# Side-chain changes in a minibinder against a nicotinate-nucleotide adenylyltransferase

The surface covered by the binder combined a helical patch of mostly small and nonpolar side chains with surrounding loops and a neighboring helix bearing polar and charged groups. It belonged to the probable nicotinate-nucleotide adenylyltransferase of Methylococcus capsulatus, and the binder was a 77-residue helical miniprotein. All structures and binding effects were computed rather than measured.

Target sequence: MIGIYGGTFDPVHYGHLRAALEVREDLELRELRFLPCHQPPHRPPPVADPQTRLRMLEIALADADGGFALDTRELDRGGPSYMVDTLSSIRKETGDEPLCLIVGLDAFLALPAWHRWRRLFSLAHIVVLQRPDYDIEYAEDLKHCVEERQVTDPTQLAAQPDGMIYFLEVTQLAIASTSIRRMLREGRSAKYLLPDAVLELIHRESLYAK

Starting binder: MTIREELEERKEKLKELKENRDFDDDALYSISTLMEAAQDQIDEGADDEDYDSEVDGITFKELFQAADVYISYLRRQ

Predicted structure:
Amino acid sequence: MIGIYGGTFDPVHYGHLRAALEVREDLELRELRFLPCHQPPHRPPPVADPQTRLRMLEIALADADGGFALDTRELDRGGPSYMVDTLSSIRKETGDEPLCLIVGLDAFLALPAWHRWRRLFSLAHIVVLQRPDYDIEYAEDLKHCVEERQVTDPTQLAAQPDGMIYFLEVTQLAIASTSIRRMLREGRSAKYLLPDAVLELIHRESLYAK
Amino acid sequence: MTIREELEERKEKLKELKENRDFDDDALYSISTLMEAAQDQIDEGADDEDYDSEVDGITFKELFQAADVYISYLRRQ
Repeated sequence: MIGIYGGTFDPVHYGHLRAALEVREDLELRELRFLPCHQPPHRPPPVADPQTRLRMLEIALADADGGFALDTRELDRGGPSYMVDTLSSIRKETGDEPLCLIVGLDAFLALPAWHRWRRLFSLAHIVVLQRPDYDIEYAEDLKHCVEERQVTDPTQLAAQPDGMIYFLEVTQLAIASTSIRRMLREGRSAKYLLPDAVLELIHRESLYAK
Repeated sequence: MTIREELEERKEKLKELKENRDFDDDALYSISTLMEAAQDQIDEGADDEDYDSEVDGITFKELFQAADVYISYLRRQ
């Protein structure tokens, strides 16, 4: 079973890395792929260029024990990044192997605003990195998907290639790339928020400096 | 209430939330950008009462529901 962890990673930080590690362990993933986007749809371009974001990810994962990989297909393709296209491409390579698209709860609640979002369930499972409160509200069509597709036993994800929703509690570190970029622009230290070797690259390249 | 009026109402709420949050909120950005694309279609003459019309593969009805749910979620944080 393969996990797909999409994001801008501008920069990658311990919030990303901690969550990714726990997902790989808790779901017993064969591989968890960090998938940097070229240009996220409906957002301004990332501050760091695609190759620099890739280098930061390579550096961050250099100390990993294995089981992490980089999937560069969105960077290689260029243009706006739609997850339905990315998962379609991955599915062609992986056949019937179960795929888990990994998203935060905030992204999941807004899933109906994603390009062709219903198609995602024919391409992968969706693993949501926070259990919602009991009184959480969903958009009507997303509510129907949760009712139809939610499983509470994660071992079921390995039995099918796609179509399920699983809510996974992970350690959520209060670290955001925007906060890191703001600290660096203001001449403040981002020490202890991301790996030292990534921070060294940021300083060498004068990334996020004003 | 028309689609134009519903866009205006939600865009105001989203603007308020943007002023109080970091730009790392991918969902807030995606919804806001789709609201602007939907506004462009209405400004170009799309039917102001056809909630089943689409912007980027999502109906206006679906967009408003997603926005309302997400606005409610953020206001509880």

Initially, the binder loop preceding helix 2 met target T178 and R182, helix 2 lay against target H42, R43, A110 and A113, and helix 3 covered target D106, L109 and the stretch from D135 to E140. Each trial changed the parent, meaning the best design up to that point.

## Trial 1: F23D+S30A+T33D+L34M

Binder F23 grazed target T178, and binder S30 grazed target P41 and H42. Binder T33 and L34 both rested on target H42, the former hydrogen bonding to its backbone and the latter also reaching target A113.

The predicted effect on binding was strongly favorable, and the variant became the parent. Binder D23 formed backbone hydrogen bonds with target S177 and T178. Binder A30 lay near target A113 and W114, D33 stayed on target H42 without the hydrogen bond, and M34 kept target A113. Better anchoring of the loop may explain the gain, although no change was isolated.

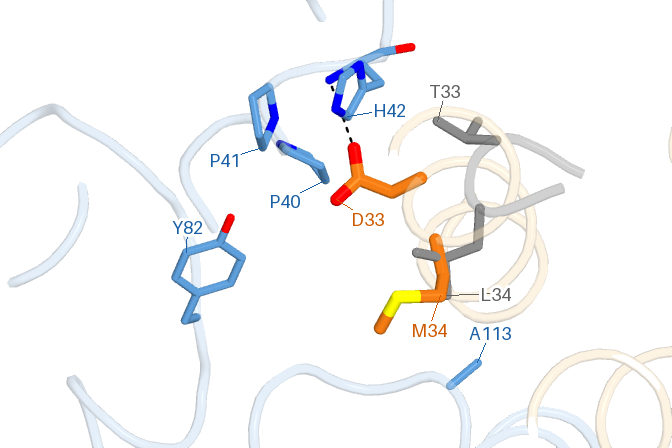
T33D and L34M near target H42, Y82 and A113, with old side chains in gray, new ones in orange and target residues in blue. Only one of the repeated predictions is pictured each time, with dashes for its possible hydrogen bonds; some don't hold up in repeat predictions, and the text doesn't count them.

## Trial 2: D22S+D24E+D26E+A27G

Binder D22 hydrogen bonded to target T178 and paired with target R182, while D24 bonded to target H13, H16 and S177. Binder D26 contacted target G7 and T8, and A27 sat against target D106 and A107.

The computed result was a slight gain, and all four changes were carried forward. Binder S22 kept the hydrogen bond, E24 retained target H16 and S177, and binder E26 and G27 made only light contact. Binder D23 gained a salt bridge with target R181, which may have offset the one lost at position 22.

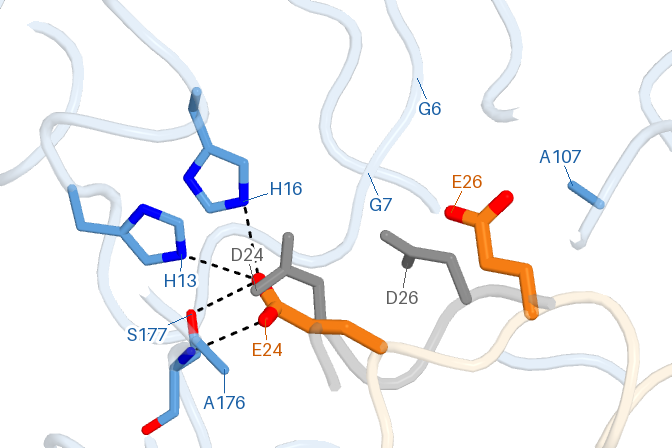
D24E and D26E with target G7, H13, H16, A107 and S177.

## Trial 3: E24T+G27K+D40Y+I58D

Binder E24 hydrogen bonded to target H16 and S177. The other contacts were faint: binder G27 with target D106, A107 and A110, D40 with target H42, and I58 with target P112, W117 and R118.

Engineered into the parent, these changes greatly loosened predicted binding and were dropped. The binder could not be placed reliably. Lysine at position 27 may have crowded the target helix, but the cause remained unresolved.

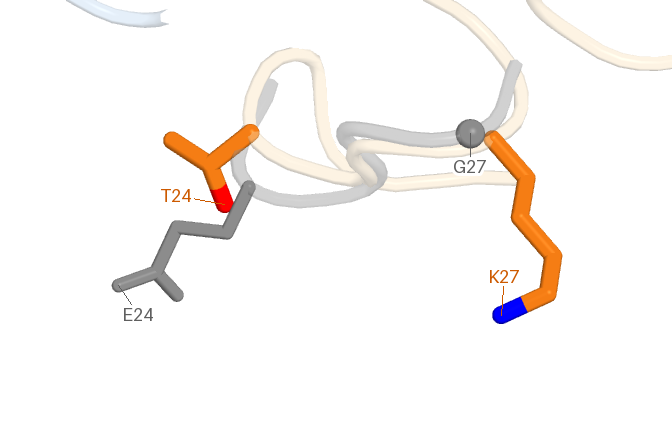
E24T and G27K, with the old binder superimposed on the new pose.

## Trial 4: D33V+D56Q+E62R+V69K

Binder D33 lay on target H42, D56 hydrogen bonded to target H115, E62 sat near the like charge of target D141, and V69 covered target E137 and Y138.

Grafting this set onto the parent sharply weakened its modelled grip, and the parent was retained. Binder V33 still met target H42, and binder R62 and K69 formed salt bridges with target D141 and E137, respectively. However, R62 also approached target R118, Q56 lost the histidine bond, and binder Y73 lost packing. These costs plausibly outweighed the new charge pairs.

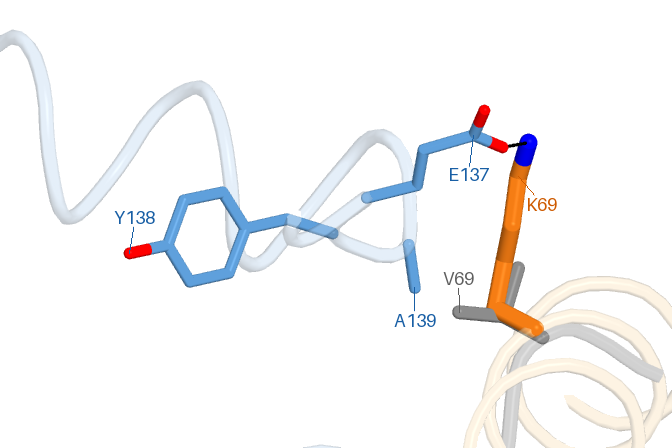
V69K beside target E137, Y138 and A139.

## Trial 5: D23F+E24D+G27A+D33T

These changes restored four starting residues. In the parent, binder D23 engaged target T178 and R181, E24 bonded to target H16 and S177, G27 skimmed the helical patch, and D33 touched target H42.

The effect on predicted binding was strongly detrimental, and the reversions were discarded. The binder shifted, with A27 against target D106 and A107 and T33 against target P41 and H42. Binder F23 lacked the polar links of aspartate, and D24 lay beside the acidic target D106, suggesting that the loop had lost its anchorage.

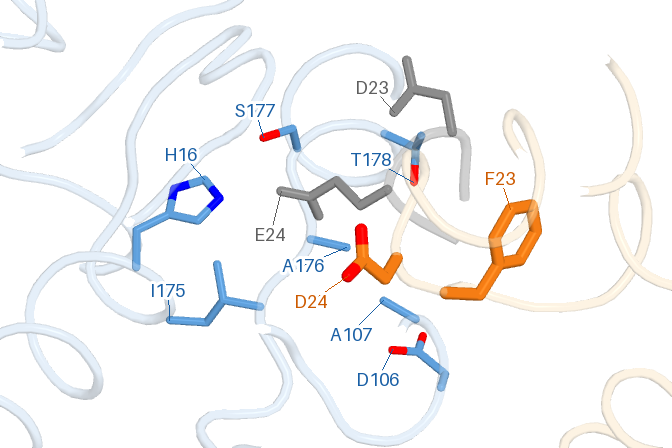
E24D and D23F with target H16, D106, A176, S177 and T178.

## Trial 6: S22D+G27P+D33Y+V69G

Binder S22 hydrogen bonded to target T178, G27 lay near target A107, D33 rested on target H42, and V69 contacted target E137 and Y138.

The prediction for this variant was a large loss relative to the parent, which was kept. No dependable bound arrangement emerged. Proline can distort a helix and glycine removes side-chain packing, so either could have contributed.

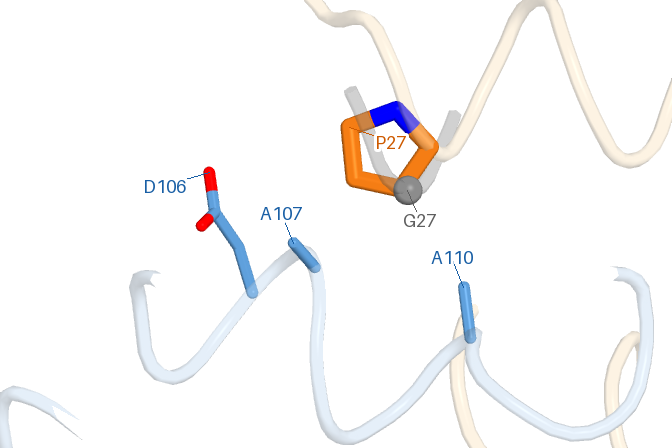
G27P facing target D106, A107 and A110.

## Trial 7: D23H+E26W+G27H+D40P

Binder D23 held target T178 and R181. Binder E26 and G27 made glancing contacts around target D106 and A107, as D40 did with target H42.

Built into the parent, the changes greatly weakened predicted binding and were not kept. The binder's position was too uncertain to assign contacts. Added bulk at positions 26 and 27, a proline in helix 2 and loss of the loop aspartate were all possible causes.

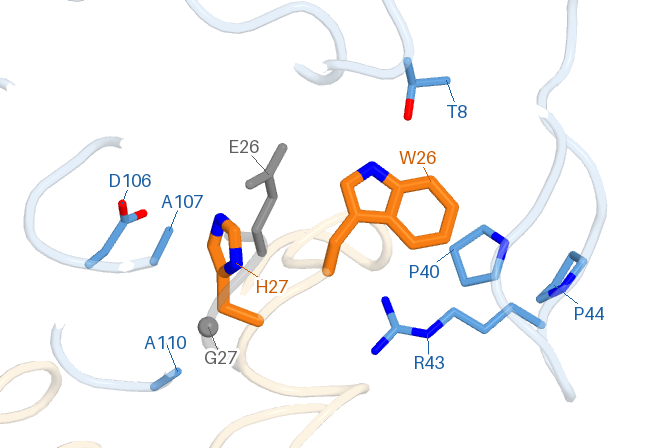
E26W and G27H with target T8, R43, D106, A107 and A110.

## Trial 8: A37K+E62A+Q65N+S72K

Binder A37 and S72 had no persistent target contact. Binder E62 lay near target D141, and Q65 packed against target A139 and E140, bonding to the latter's backbone.

Adding these changes improved the modelled grip, and the variant became the parent. Binder K72 formed a salt bridge with target E137, K37 approached target Y82, and N65 preserved the backbone bond, while A62 removed a like-charge pairing. A less negative helix 3 probably suited this acidic stretch of the target, though the gain belonged to the set as a whole.

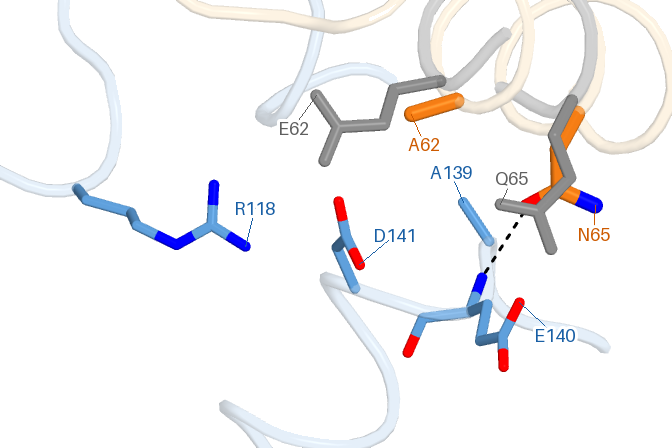
Q65N and E62A near target R118, A139, E140 and D141.

## Trial 9: D23H+N65Y+A66Q+Y73R

Binder D23 bonded to target T178 and R181, N65 bonded to the backbone of target E140, and A66 grazed target P112 and A139. Binder Y73 lay across target D106, L109 and I136.

The computed effect on binding was highly unfavorable, leaving the parent in place. Binder R73 paired with target D106 and Q66 bonded to the backbone of target A113, but binder H23 and Y65 offered only packing. The new polar links apparently could not replace the old ones and the aromatic ring at position 73.

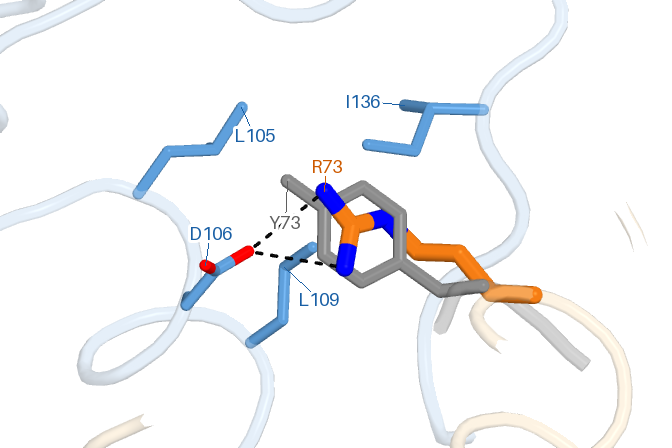
Y73R among target L105, D106, L109 and I136.

## Trial 10: N65Q

Binder N65 rested on target A139 and hydrogen bonded to the backbone of target E140. With glutamine restored, predicted binding was on a par with the parent, which was retained.

Binder Q65 only brushed target E140, while contacts grew along helix 2 and thinned along helix 3. The length of this amide seemed to matter little, so Q65N was unlikely to explain the gain in trial 8.

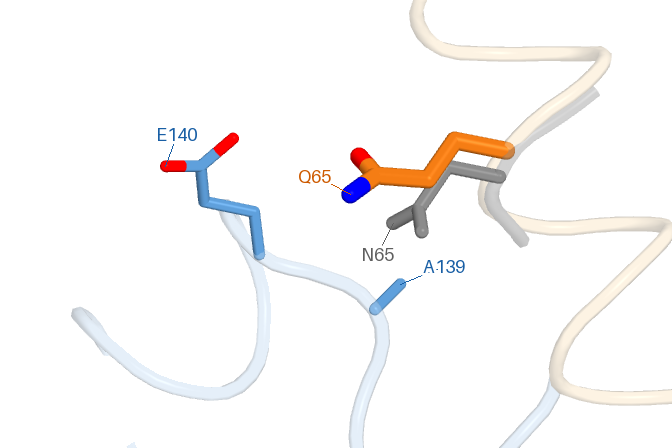
N65Q beside target A139 and E140.

## Trial 11: D23E+E26Q+K37L+Y51F

Binder D23 engaged target T178 and R181, E26 lightly touched target R43 and A107, and K37 grazed target Y82. Binder Y51 had no regular partner on the target.

Introduced together, the changes roughly preserved predicted binding and were not adopted. Binder E23 kept the salt bridge but not the hydrogen bond, Q26 settled on target A107, L37 brushed target H42, and F51 stayed unengaged. Either acid therefore seemed acceptable at position 23.

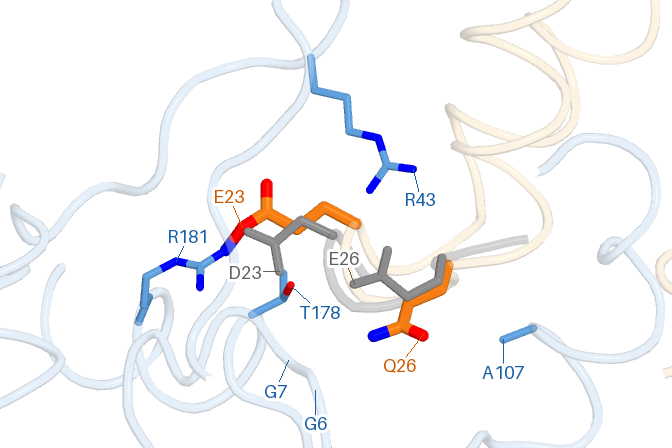
D23E and E26Q with target R43, A107, T178 and R181.

## Trial 12: S22Q+E26W+I58L+A66W

Binder S22 bonded to target T178, and I58 lay against target P112. Binder E26 had marginal contact with target R43 and A107, as did A66 with target P112 and A139.

Grafting on these changes greatly loosened the predicted grip, and they were dropped. Both tryptophans found packing, W26 on target P40, R43 and A107, and W66 on target A110, P112, A113 and A139. However, binder D23 and E24 lost their links to target S177, T178 and R181. The large rings may have displaced the loop.

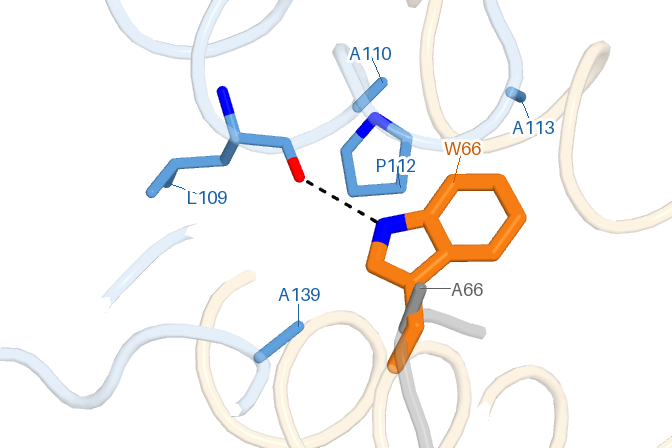
A66W with target L109, A110, P112, A113 and A139.

## Trial 13: S22D+E24G+E26S+K72S

Binder S22 and E24 hydrogen bonded to target T178 and S177, respectively. Binder E26 skimmed target R43 and A107, and K72 paired with target E137.

The computed result was approximate parity, so the parent stood. Binder G24, S26 and S72 made little or no contact, and binder D23 lost its bonds. In exchange, D22 paired with target R182 and bonded through its backbone to target T178, suggesting an alternative way to anchor the loop.

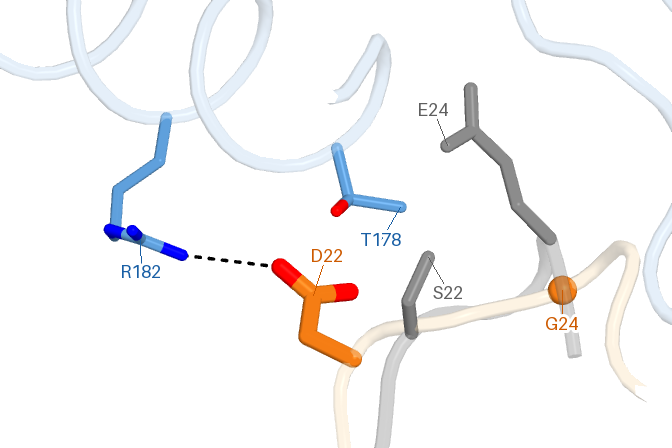
E24G and S22D near target T178 and R182, with the old binder superimposed on the new pose.

## Trial 14: K37L+D48E+T59S+A66V

Binder K37 lay near target Y82, and A66 near target P112 and A139. Binder D48 and T59 made no lasting target contact.

The predicted effect on binding was neutral, and the set was not carried forward. Binder V66 packed against target A110, P112 and A139, whereas the other new residues stayed unengaged. Any benefit from that packing was presumably small or offset by the accompanying changes.

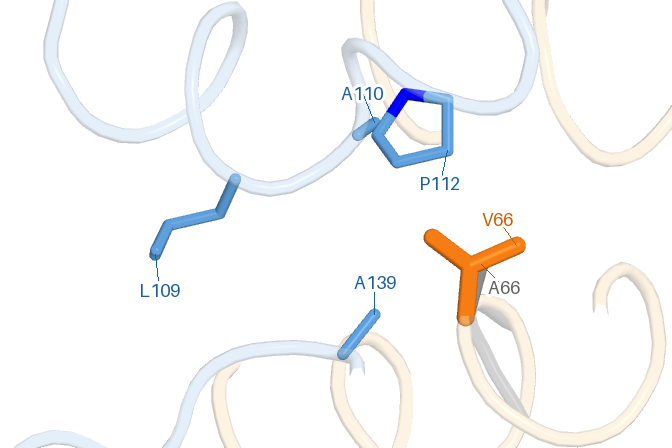
A66V with target L109, A110, P112 and A139.

## Trial 15: E24H

Binder E24 lay against target S177 and hydrogen bonded to it. Engineered into the parent, histidine slightly loosened predicted binding and was not kept.

Binder H24 bonded to target R43 instead, and binder D23 lost its salt bridge with target R181. The new contact seemed to compensate only partly for the disturbed loop.

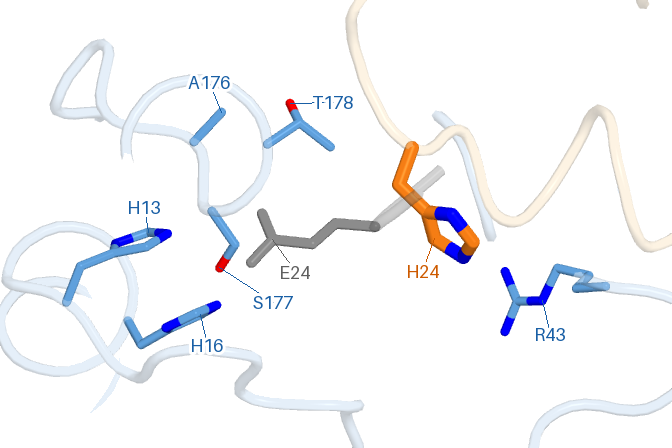
E24H among target H13, H16, R43 and S177.

## Trial 16: A66V

Binder A66, which only grazed target P112 and A139, was now changed alone. Valine slightly improved the modelled grip, and the variant became the parent.

Binder V66 again packed against target A110, P112 and A139, although binder I31 and I58 lost some packing. A modestly larger nonpolar side chain probably filled this site better than alanine. The still larger glutamine and tryptophan had appeared only in unfavorable combinations.

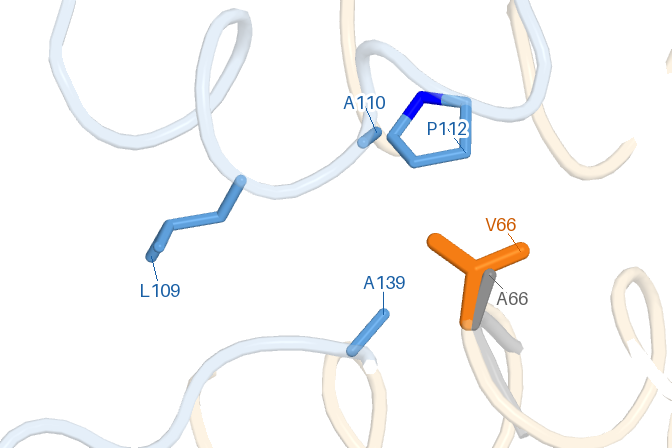
A66V facing target L109, A110, P112 and A139.

## Trial 17: R21L

Binder R21, in the loop before helix 2, had no stable target contact. Predicted binding of the leucine variant matched that of the parent, which was retained.

Binder L21 was likewise unengaged. Neighboring loop contacts shifted, but the side chain itself appeared to contribute little to the interface.

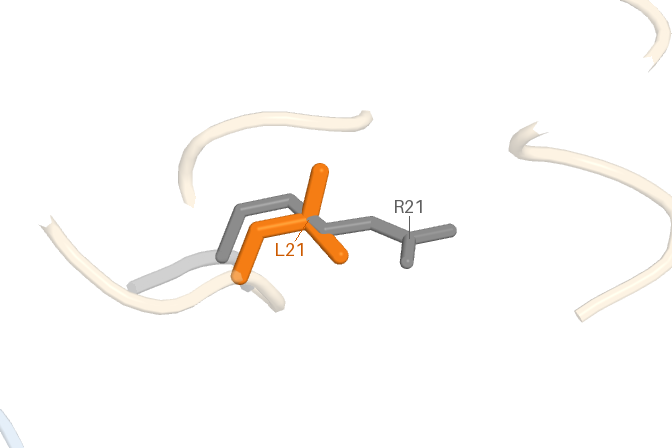
R21L in close-up.

## Trial 18: E26Y+G27K+Y70F+K72R

Binder E26 and G27 made light contacts around target A107, and K72 paired with target E137. Binder Y70 covered target D106, L109 and A110 and hydrogen bonded to the backbone of D106.

The effect on predicted binding was severely detrimental, and the changes were discarded. The complex could not be modelled with confidence. Phenylalanine lacks the tyrosine hydroxyl, but crowding at position 27 was also suspect, since every variant with a residue larger than alanine there lacked a reliable pose.

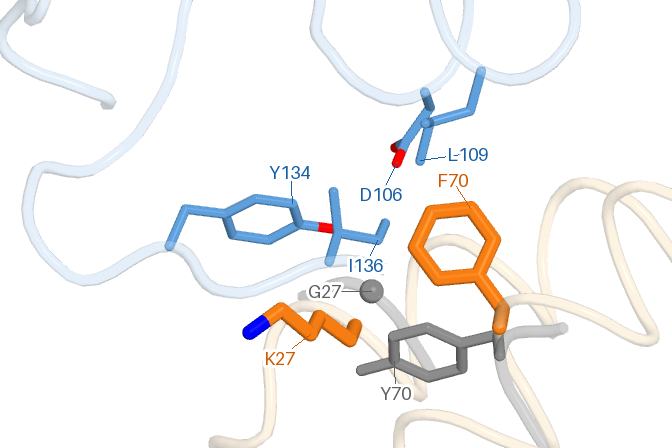
Y70F and G27K with target D106, L109, Y134 and I136, with the old binder overlaid on the new pose.

## The final design

The best design came from trial 16 and also carried the changes of trials 1, 2 and 8. It was predicted to bind far better than the starting design, and its interface was modelled with confidence.

Final binder: MTIREELEERKEKLKELKENRSDEDEGLYAISDMMEKAQDQIDEGADDEDYDSEVDGITFKALFNVADVYIKYLRRQ

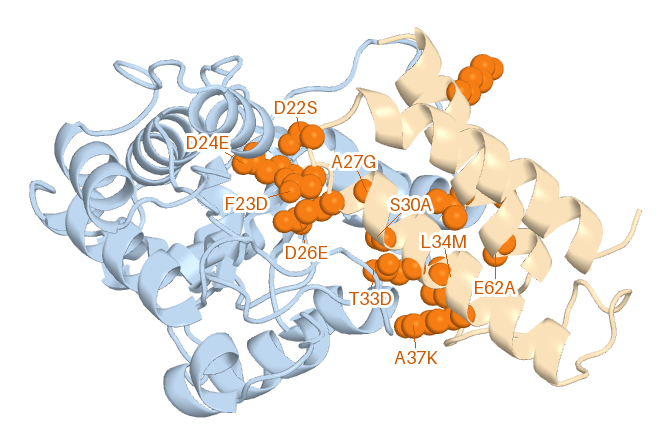
The final complex, with the target in pale blue, the binder in pale orange and side chains that differ from the start as orange spheres.

## What the predictions favored

The predictions favored an acidic, hydrogen-bonding loop at binder positions 22 to 24, set against target S177, T178 and R181. Aspartate or glutamate suited position 23. Glutamate was slightly preferred to histidine at 24, although glycine was tolerated in a variant where binder D22 reached target R182.

Over the helical patch and the adjoining target loop, the preferred design used nonpolar binder residues I31, M34, V66 and V69, with tyrosines at 70 and 73. Of these, only valine at 66 was tested alone, and its benefit was slight. Around them, binder D33 and D56 met target H42 and H115, and either amide served at 65. An uncharged residue at 62 and lysine at 72 complemented the target's acidic edge, though the lysine was dispensable in one combination.

The predictions argued most consistently against anything larger than glycine or alanine at binder position 27. Large losses also accompanied aromatic residues at 23 or 26, bulky residues at 66, replacement of D33, and exchanging the side chains at 69 or 73 for charged ones. These warnings all came from combined changes, in which extra packing or a new salt bridge often failed to make up for the loss of established contacts.